# An antibody Fv against Shewanella D-aminoacyl-tRNA deacylase

The binder covers a patch of D-aminoacyl-tRNA deacylase from Shewanella sp. where a helix lies beside strands and loops. The helix offers nonpolar side chains and a negative charge, while the strands offer backbone groups for hydrogen bonding.

Target sequence: MIALIQRVSRASVVVDNQTIGAIDKGLLVLLGVEREDNREKMEKLATKVMSYRVFSDENGKMNLNLTQAGGSLLVVSQFTLAADTGRGLRPSFSGAGTPEQALGLYEEFVAFCRAQGVTTETGQFGADMKVELVNDGPVTFNLQV

Starting Fv: VH: DVQLKQSGPGLVQPSQSLSITCTVSGFSLTKFDAHWVRQSPGKGLEWLGVIKGLGNTKYNAAFISRLTISKDNSKSQVFFKMNSLQANDTGIYYCGREFFKGVLDYWGQGTSVTVSS VL: DIQMTQTTSSLSASLGDRVTISCRASQDIDDNLNWYQQKPDGTVKLLIYYTDLLRSGVPSRFSGSGSGTDYSLTISNLEQEDIATYFCQQGKSYPLTFGGGTKLEIK

A model of the two together, with the target as the first chain:
Amino acid sequence: MIALIQRVSRASVVVDNQTIGAIDKGLLVLLGVEREDNREKMEKLATKVMSYRVFSDENGKMNLNLTQAGGSLLVVSQFTLAADTGRGLRPSFSGAGTPEQALGLYEEFVAFCRAQGVTTETGQFGADMKVELVNDGPVTFNLQV
Amino acid sequence: DVQLKQSGPGLVQPSQSLSITCTVSGFSLTKFDAHWVRQSPGKGLEWLGVIKGLGNTKYNAAFISRLTISKDNSKSQVFFKMNSLQANDTGIYYCGREFFKGVLDYWGQGTSVTVSS
Amino acid sequence: DIQMTQTTSSLSASLGDRVTISCRASQDIDDNLNWYQQKPDGTVKLLIYYTDLLRSGVPSRFSGSGSGTDYSLTISNLEQEDIATYFCQQGKSYPLTFGGGTKLEIK
């Protein structure tokens, strides 16, 4: 299970020219579901996303996690993150979860983050989404479990 | 569990209006699009329209003059209203959830509609 | 509008048989082809989506294939519960359009 995280000063998801989810300071999370993913991997990844030290402390060092920085999550399902891009100029999706698995684990990921007290906004699964963001840094990590 | 339950009248007189309510559970109407499809003996399955998560609609051009789709997100209800029914509007009317672009993964049980003369 | 054609309106087969139902689009639909089962009581279920993705809970004896304008549904080892009408549907563009259906009966 893959979370491409970007530290943002703001981010939003637009569907049909209307904003359906938005955050200020926090993390944009592009969530990729793999074929062998399950609830245990989802909880481990969500915990890692919320705990990863990517926010600056008072000395300018990345020592704070999302909760310590008072940030929010914007979670967007991203099928293409599960692609194998290691060979050729065509991505392979043989390791990607089905749309059904992705929807299920995406909803559980969001519910888990909310249960931990983190403000969690979302896109619309399967929609044509425009994702707008200001990457604050830039800071980008590809987290995997 | 995702469910779509339909209600509405089964027998309609010519020139009358048809109203069907689709009550959904297990998902939010703000995050999924809801569609209407009918089945008639003369035309088979026909897509009638969609109401999007944000409330905007798209209609089949053949029905746009007499069809209104609306919803109440707080009640988890989608409303279908079609005016000026004729005999060839006889059929089974379904609501459906789109979970993936152009894919209707859950359907209501259908509402059988007879337009009698 | 994209027209969907199922040239076989009715099909009769024996238990345990393999059947193939064809569907053709009037233009390239980029694998946006779905298959639905309608039972005699009017209940509709998604079987296959995006050409060959099997819906969760659907038996593996159902499979889909095709590309471009030509698509098919294959049912192997026919069972009594497979008595139904099968519809293809393109999901590429509005209006969503359906094939005329193929009614499957078991001898």

Numbering is sequential along each chain and follows no antibody convention. Binder residues are labelled heavy or light. Every structure and binding outcome here comes from computation, not measurement.

At the start, heavy Lys31 and Asp33 hydrogen bond to the target's strand region, with heavy Leu54 packed alongside. Heavy Phe32, Phe99 and Phe100 cover the helix, together with light Tyr49, Leu53, Arg55 and Ser56.

## Glutamate in place of heavy Lys31

Carrying this glutamate, the binder is predicted to bind far more weakly than the starting design. The CDR-H1 lysine hydrogen bonds to the backbones of target Ile20 and Thr122, and to the Thr122 side chain. The mutant has no reliable pose, but glutamate's inability to donate such bonds is a plausible cause.

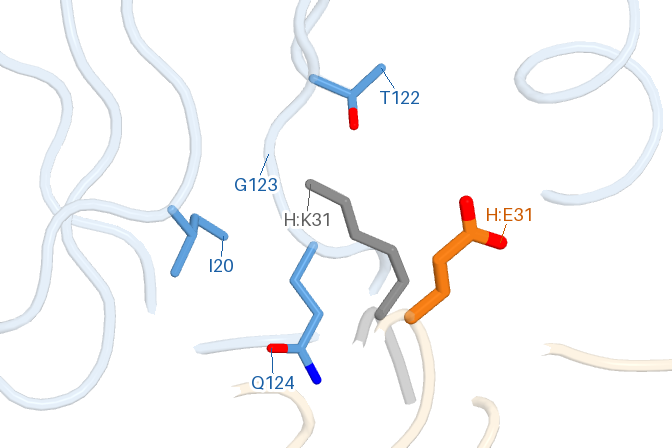
Glutamate (orange) in place of heavy Lys31 (gray), with target Ile20, Thr122, Gly123 and Gln124 in blue. Each close-up shows one of several predicted models, with close polar atoms joined by dashes; the text follows the consensus of the predictions, so the two can differ.

## Methionine in place of heavy Leu54, tryptophan in place of heavy Phe100

This mutant is predicted to bind more tightly and becomes the running best, carrying both mutations forward. Methionine rests against target Gln18 and Ile20, as leucine does. Tryptophan, in CDR-H3, keeps the contact with target Pro99 and extends to Phe125 and Gly126. Its larger ring may bury more surface, though neither mutation is tested alone.

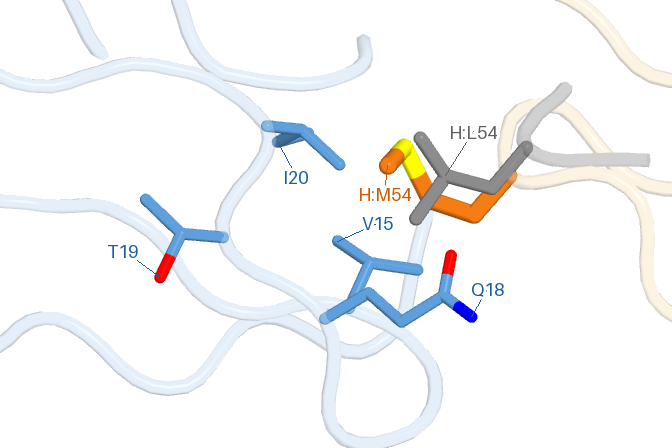
Methionine in place of heavy Leu54, with target Gln18 and Ile20.

## Valine in place of heavy Arg97

Predicted binding falls sharply with valine here, and the Fv cannot be placed with confidence. The arginine only grazes target Leu103, so direct contacts do not explain the loss. It may instead support the shape of CDR-H3.

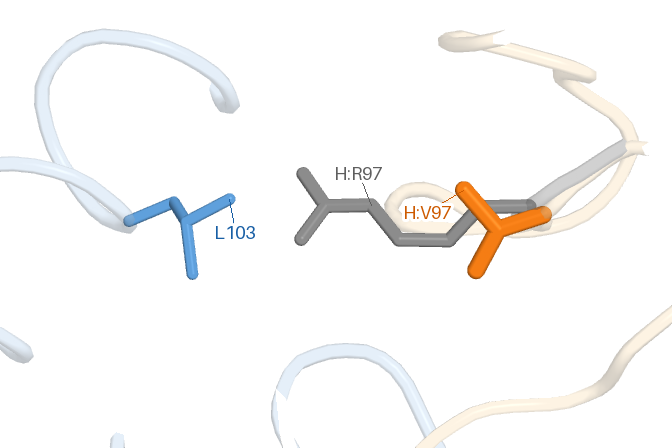
Valine in place of heavy Arg97, overlaid on the earlier pose beside target Leu103.

## Histidine in place of heavy Lys52, methionine in place of light Arg55

We would expect this mutant to bind much more weakly than the running best, and its pose is uncertain. Heavy Lys52 hardly reaches target Asp16, whereas light Arg55 lies against target Glu100 and forms a salt bridge with it. Neutral methionine cannot replace that charge pair, which may contribute.

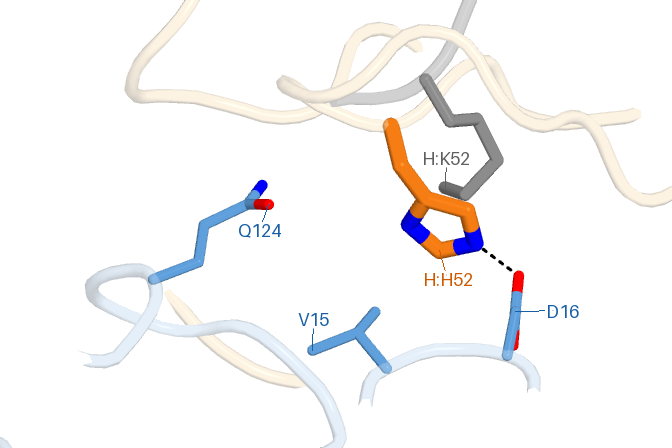
Histidine in place of heavy Lys52, with target Val15, Asp16 and Gln124.

## Asparagine in place of heavy Arg97

With asparagine here, the modelled interaction is badly undermined, and no dependable pose emerges. A polar side chain thus does no better than valine. Since the original contact with target Leu103 is marginal, arginine's length or charge may matter indirectly.

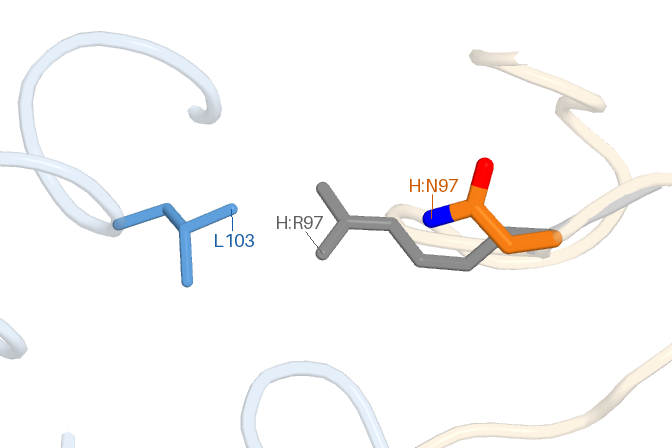
Asparagine in place of heavy Arg97, overlaid on the earlier pose beside target Leu103.

## Histidine in place of light Tyr49

Computed binding is greatly impaired under this mutation. In the running best, this framework tyrosine packs against target Pro99 and hydrogen bonds to the backbone of target Glu100. Histidine may be too short to do both, though the mutant's placement is unresolved.

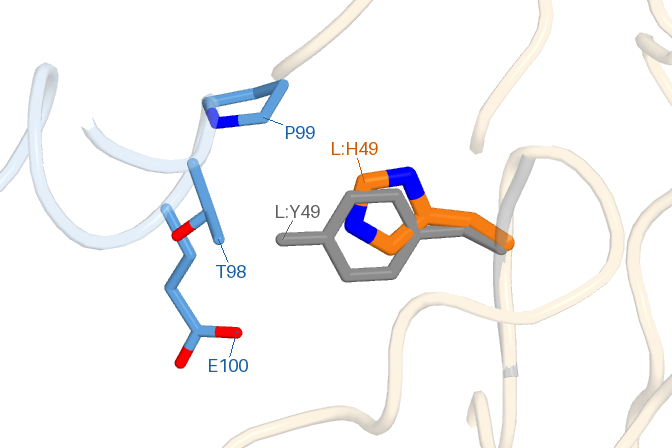
Histidine in place of light Tyr49, overlaid on the earlier pose beside target Thr98, Pro99 and Glu100.

## Histidine in place of heavy Phe32

Carrying this histidine, the binder is predicted to be weaker than the running best. Both rings contact target Leu103, but the smaller, more polar imidazole is probably a poorer partner for leucine.

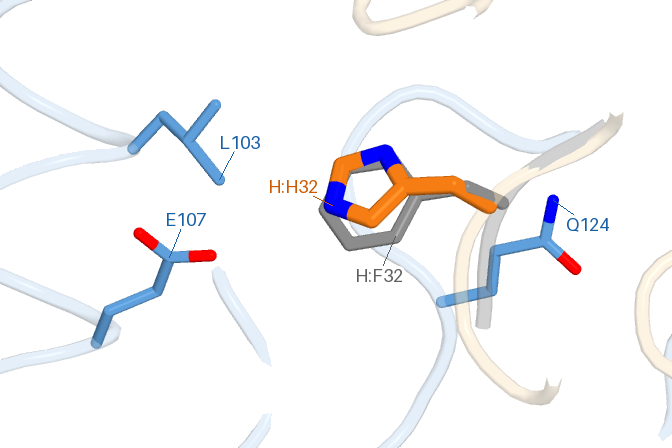
Histidine in place of heavy Phe32, with target Leu103, Glu107 and Gln124.

## Aspartate in place of heavy Met54

This mutant is expected to bind far more loosely. Methionine's packing against target Gln18 and Ile20 is lost, and the aspartate sits against target Asp16. Repulsion between the two carboxylates is a likely cost.

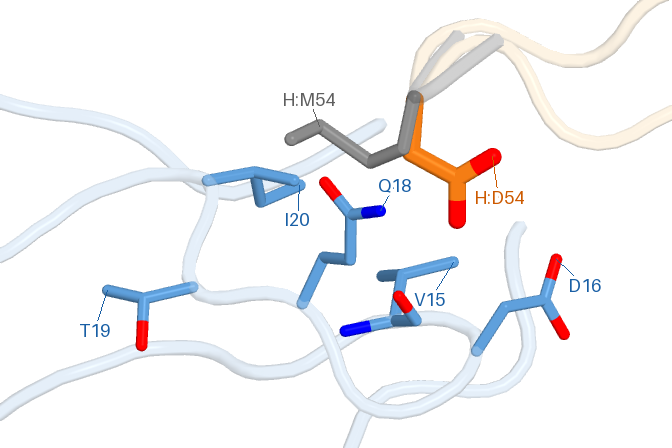
Aspartate in place of heavy Met54, with target Asp16, Gln18 and Ile20.

## Threonine in place of heavy Lys31, tyrosine in place of light Ser56

After these mutations, predicted binding is greatly reduced, with no trustworthy pose. Threonine may be too short for lysine's hydrogen bonds to target Ile20 and Thr122. Light Ser56 bonds to target Glu100 through its own backbone, which bulky tyrosine could displace. The two effects cannot be separated.

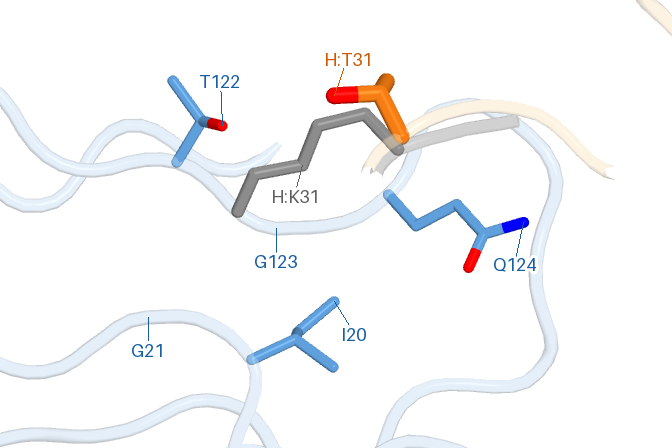
Threonine in place of heavy Lys31, overlaid on the earlier pose beside target Ile20 and Thr122.

## Proline in place of heavy Asn56, tyrosine in place of heavy Phe99

For this pair, we would expect far weaker binding. Heavy Asn56 only brushes target Asp16, while heavy Phe99 covers target Pro99, Glu100 and Leu103. Proline could distort CDR-H2, or tyrosine's hydroxyl could be awkward to bury; with the pose unsettled, both remain conjecture.

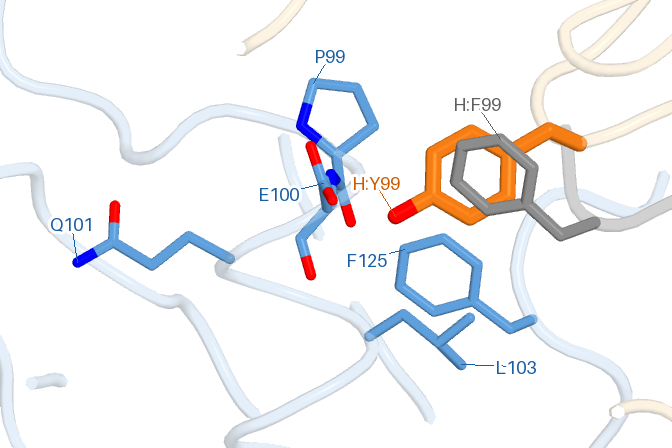
Tyrosine in place of heavy Phe99, with target Pro99, Glu100 and Leu103.

## Leucine in place of heavy Asp33, arginine in place of light Tyr49

Together these mutations severely weaken the modelled interaction and leave its geometry in doubt. Leucine cannot make aspartate's hydrogen bond to target Gln124, and arginine lacks the ring that tyrosine sets against target Pro99. Either loss could matter.

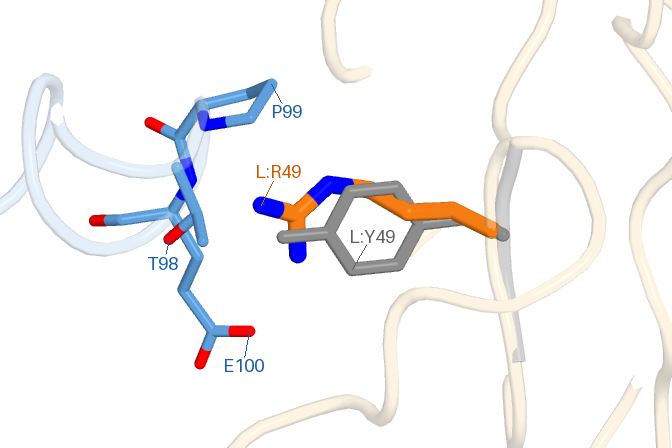
Arginine in place of light Tyr49, overlaid on the earlier pose beside target Pro99 and Glu100.

## Leucine in place of heavy Phe32

Predicted binding is heavily impaired with leucine here, and no convincing pose is found. Nonpolar character alone seems insufficient against target Leu103. Since histidine costs less, a flat aromatic ring may be what this position needs.

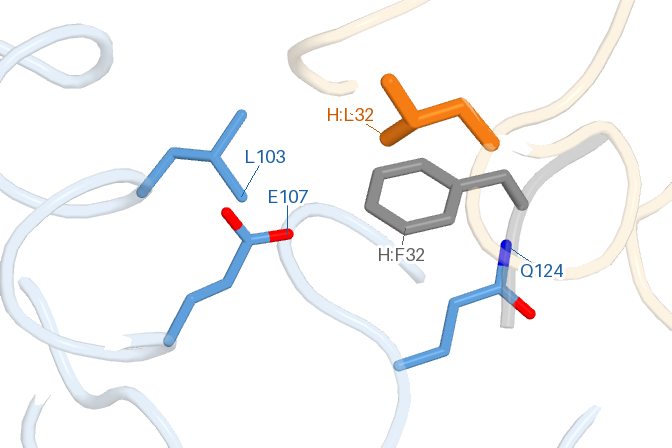
Leucine in place of heavy Phe32, with target Leu103, Glu107 and Gln124.

## Serine in place of heavy Thr30, asparagine in place of heavy Gly53

Carrying both mutations, the binder is predicted to lose affinity. Serine gives up threonine's faint contact with target Gln124. Asparagine skims target Ile20 and Gln124, where glycine skims only the latter. Heavy Lys101 gains a backbone-to-backbone hydrogen bond with target Gly126, so the contacts do not readily explain the decline.

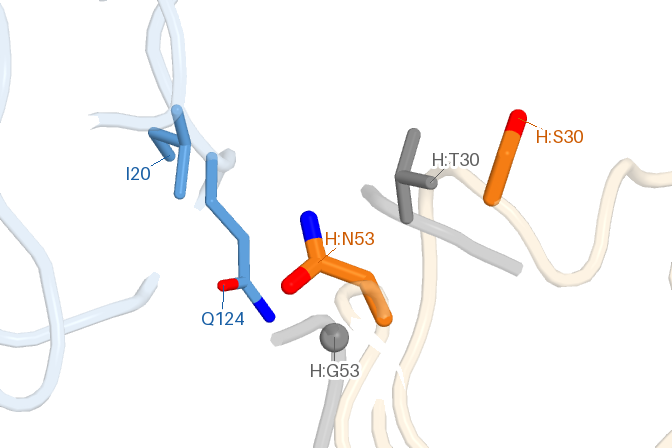
Serine in place of heavy Thr30 and asparagine in place of heavy Gly53, with target Ile20 and Gln124.

## Histidine in place of heavy Lys52

On its own, this mutation is expected to loosen binding. Yet histidine packs against and hydrogen bonds to target Asp16, which lysine scarcely meets. Heavy Asn56 also bonds to that aspartate, and heavy Trp100 reaches target Phe79. These gains leave the loss unexplained. It is milder than in the earlier double mutant, suggesting that light Arg55 matters.

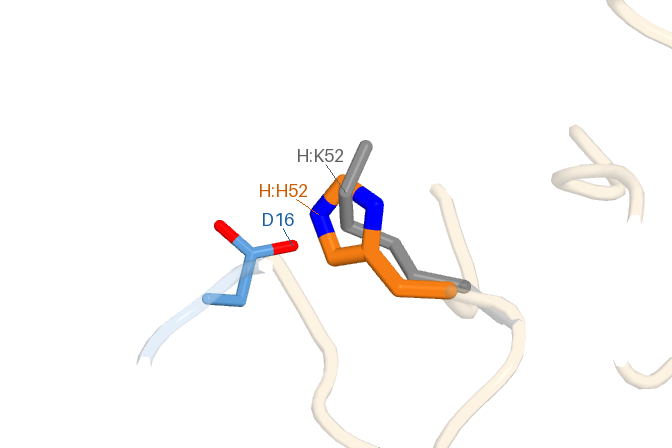
Histidine in place of heavy Lys52, with target Asp16.

## Tyrosine in place of heavy Arg97, arginine in place of heavy Phe99

Computed binding is reduced after these mutations. Tyrosine makes no lasting target contact, and the new arginine retains only target Leu103 of phenylalanine's three partners. Heavy Trp100 trades target Gly126 for Glu100 and Leu103, light Leu53 leaves target Pro99, and light Ser56 gains a hydrogen bond to target Glu100. The rearrangement apparently fails to compensate.

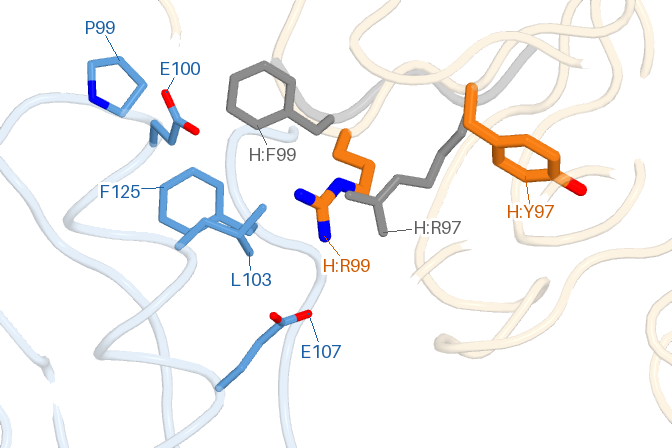
Tyrosine in place of heavy Arg97 and arginine in place of heavy Phe99, with target Pro99, Glu100 and Leu103.

## Glycine in place of heavy Met54

We would expect this mutant to bind more strongly, and it becomes the running best. Methionine's packing against target Gln18 and Ile20 gives way to a hydrogen bond from the glycine backbone to Gln18. Heavy Asn56 now bonds to the backbone of target Asp16, and to target Gln18 through both backbone and side chain. Glycine's small size and flexibility probably let CDR-H2 settle closer.

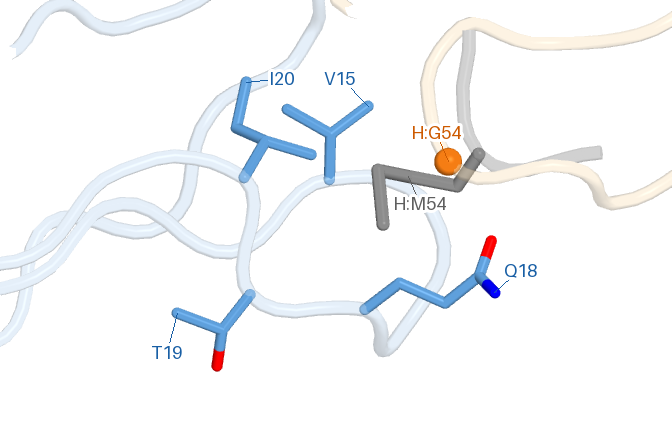
Glycine in place of heavy Met54, with target Gln18 and Ile20.

## Histidine in place of heavy Asp33

With this histidine, the predicted interaction is strongly undermined, and the binder has no secure placement. Aspartate hydrogen bonds to target Gln124. Histidine can form hydrogen bonds too, so the carboxylate's compact shape or charge may be what counts.

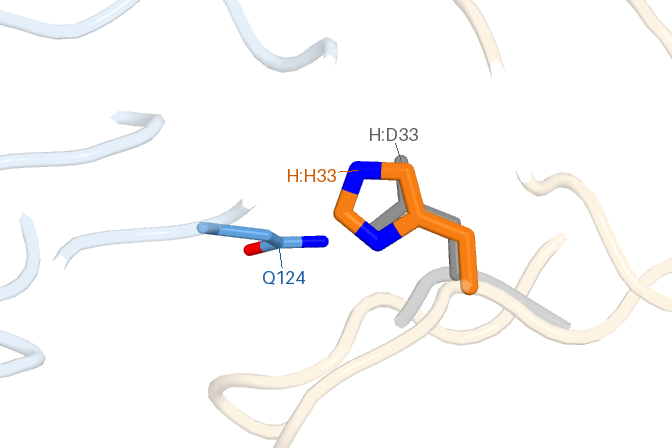
Histidine in place of heavy Asp33, with target Gln124.

## The overall best design

The best design carries glycine in place of heavy Leu54 and tryptophan in place of heavy Phe100. It is predicted to bind far better than the start, with moderate confidence in the modelled interface.

Final Fv: VH: DVQLKQSGPGLVQPSQSLSITCTVSGFSLTKFDAHWVRQSPGKGLEWLGVIKGGGNTKYNAAFISRLTISKDNSKSQVFFKMNSLQANDTGIYYCGREFWKGVLDYWGQGTSVTVSS VL: DIQMTQTTSSLSASLGDRVTISCRASQDIDDNLNWYQQKPDGTVKLLIYYTDLLRSGVPSRFSGSGSGTDYSLTISNLEQEDIATYFCQQGKSYPLTFGGGTKLEIK

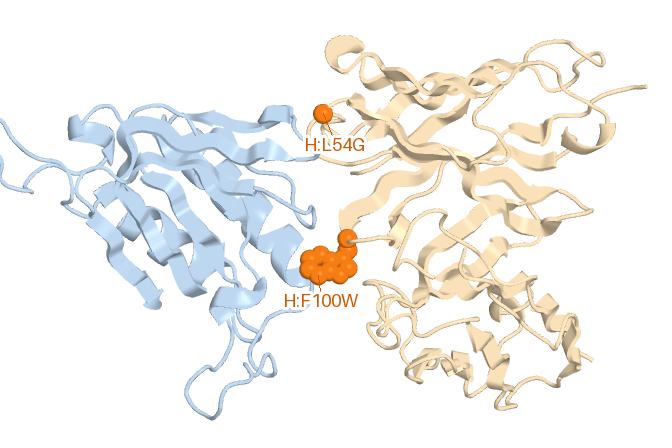
The final complex, with the target pale blue, the binder pale orange and the side chains that differ from the start as orange spheres.

## What this target wants from a binder

Over the target helix at Pro99, Glu100 and Leu103, the predictions favor aromatic rings: heavy Phe32, heavy Phe99 and light Tyr49. Heavy Trp100 extends that cover to target Phe125 and Gly126, though its benefit is not isolated. Light Leu53 adds nonpolar packing, while light Arg55 and the light Ser56 backbone engage target Glu100.

Along the strands and loops, the predictions favor hydrogen bonds: a long donor at heavy Lys31, a compact acceptor at heavy Asp33, and glycine at heavy position 54, which appears to let heavy Asn56 engage target Asp16 and Gln18.

They disfavor acidic residues at heavy positions 31 and 54, and smaller or nonaromatic replacements for the rings on the helix. They also favor keeping heavy Arg97 and Lys52, since a sparse contact does not make a residue free to change.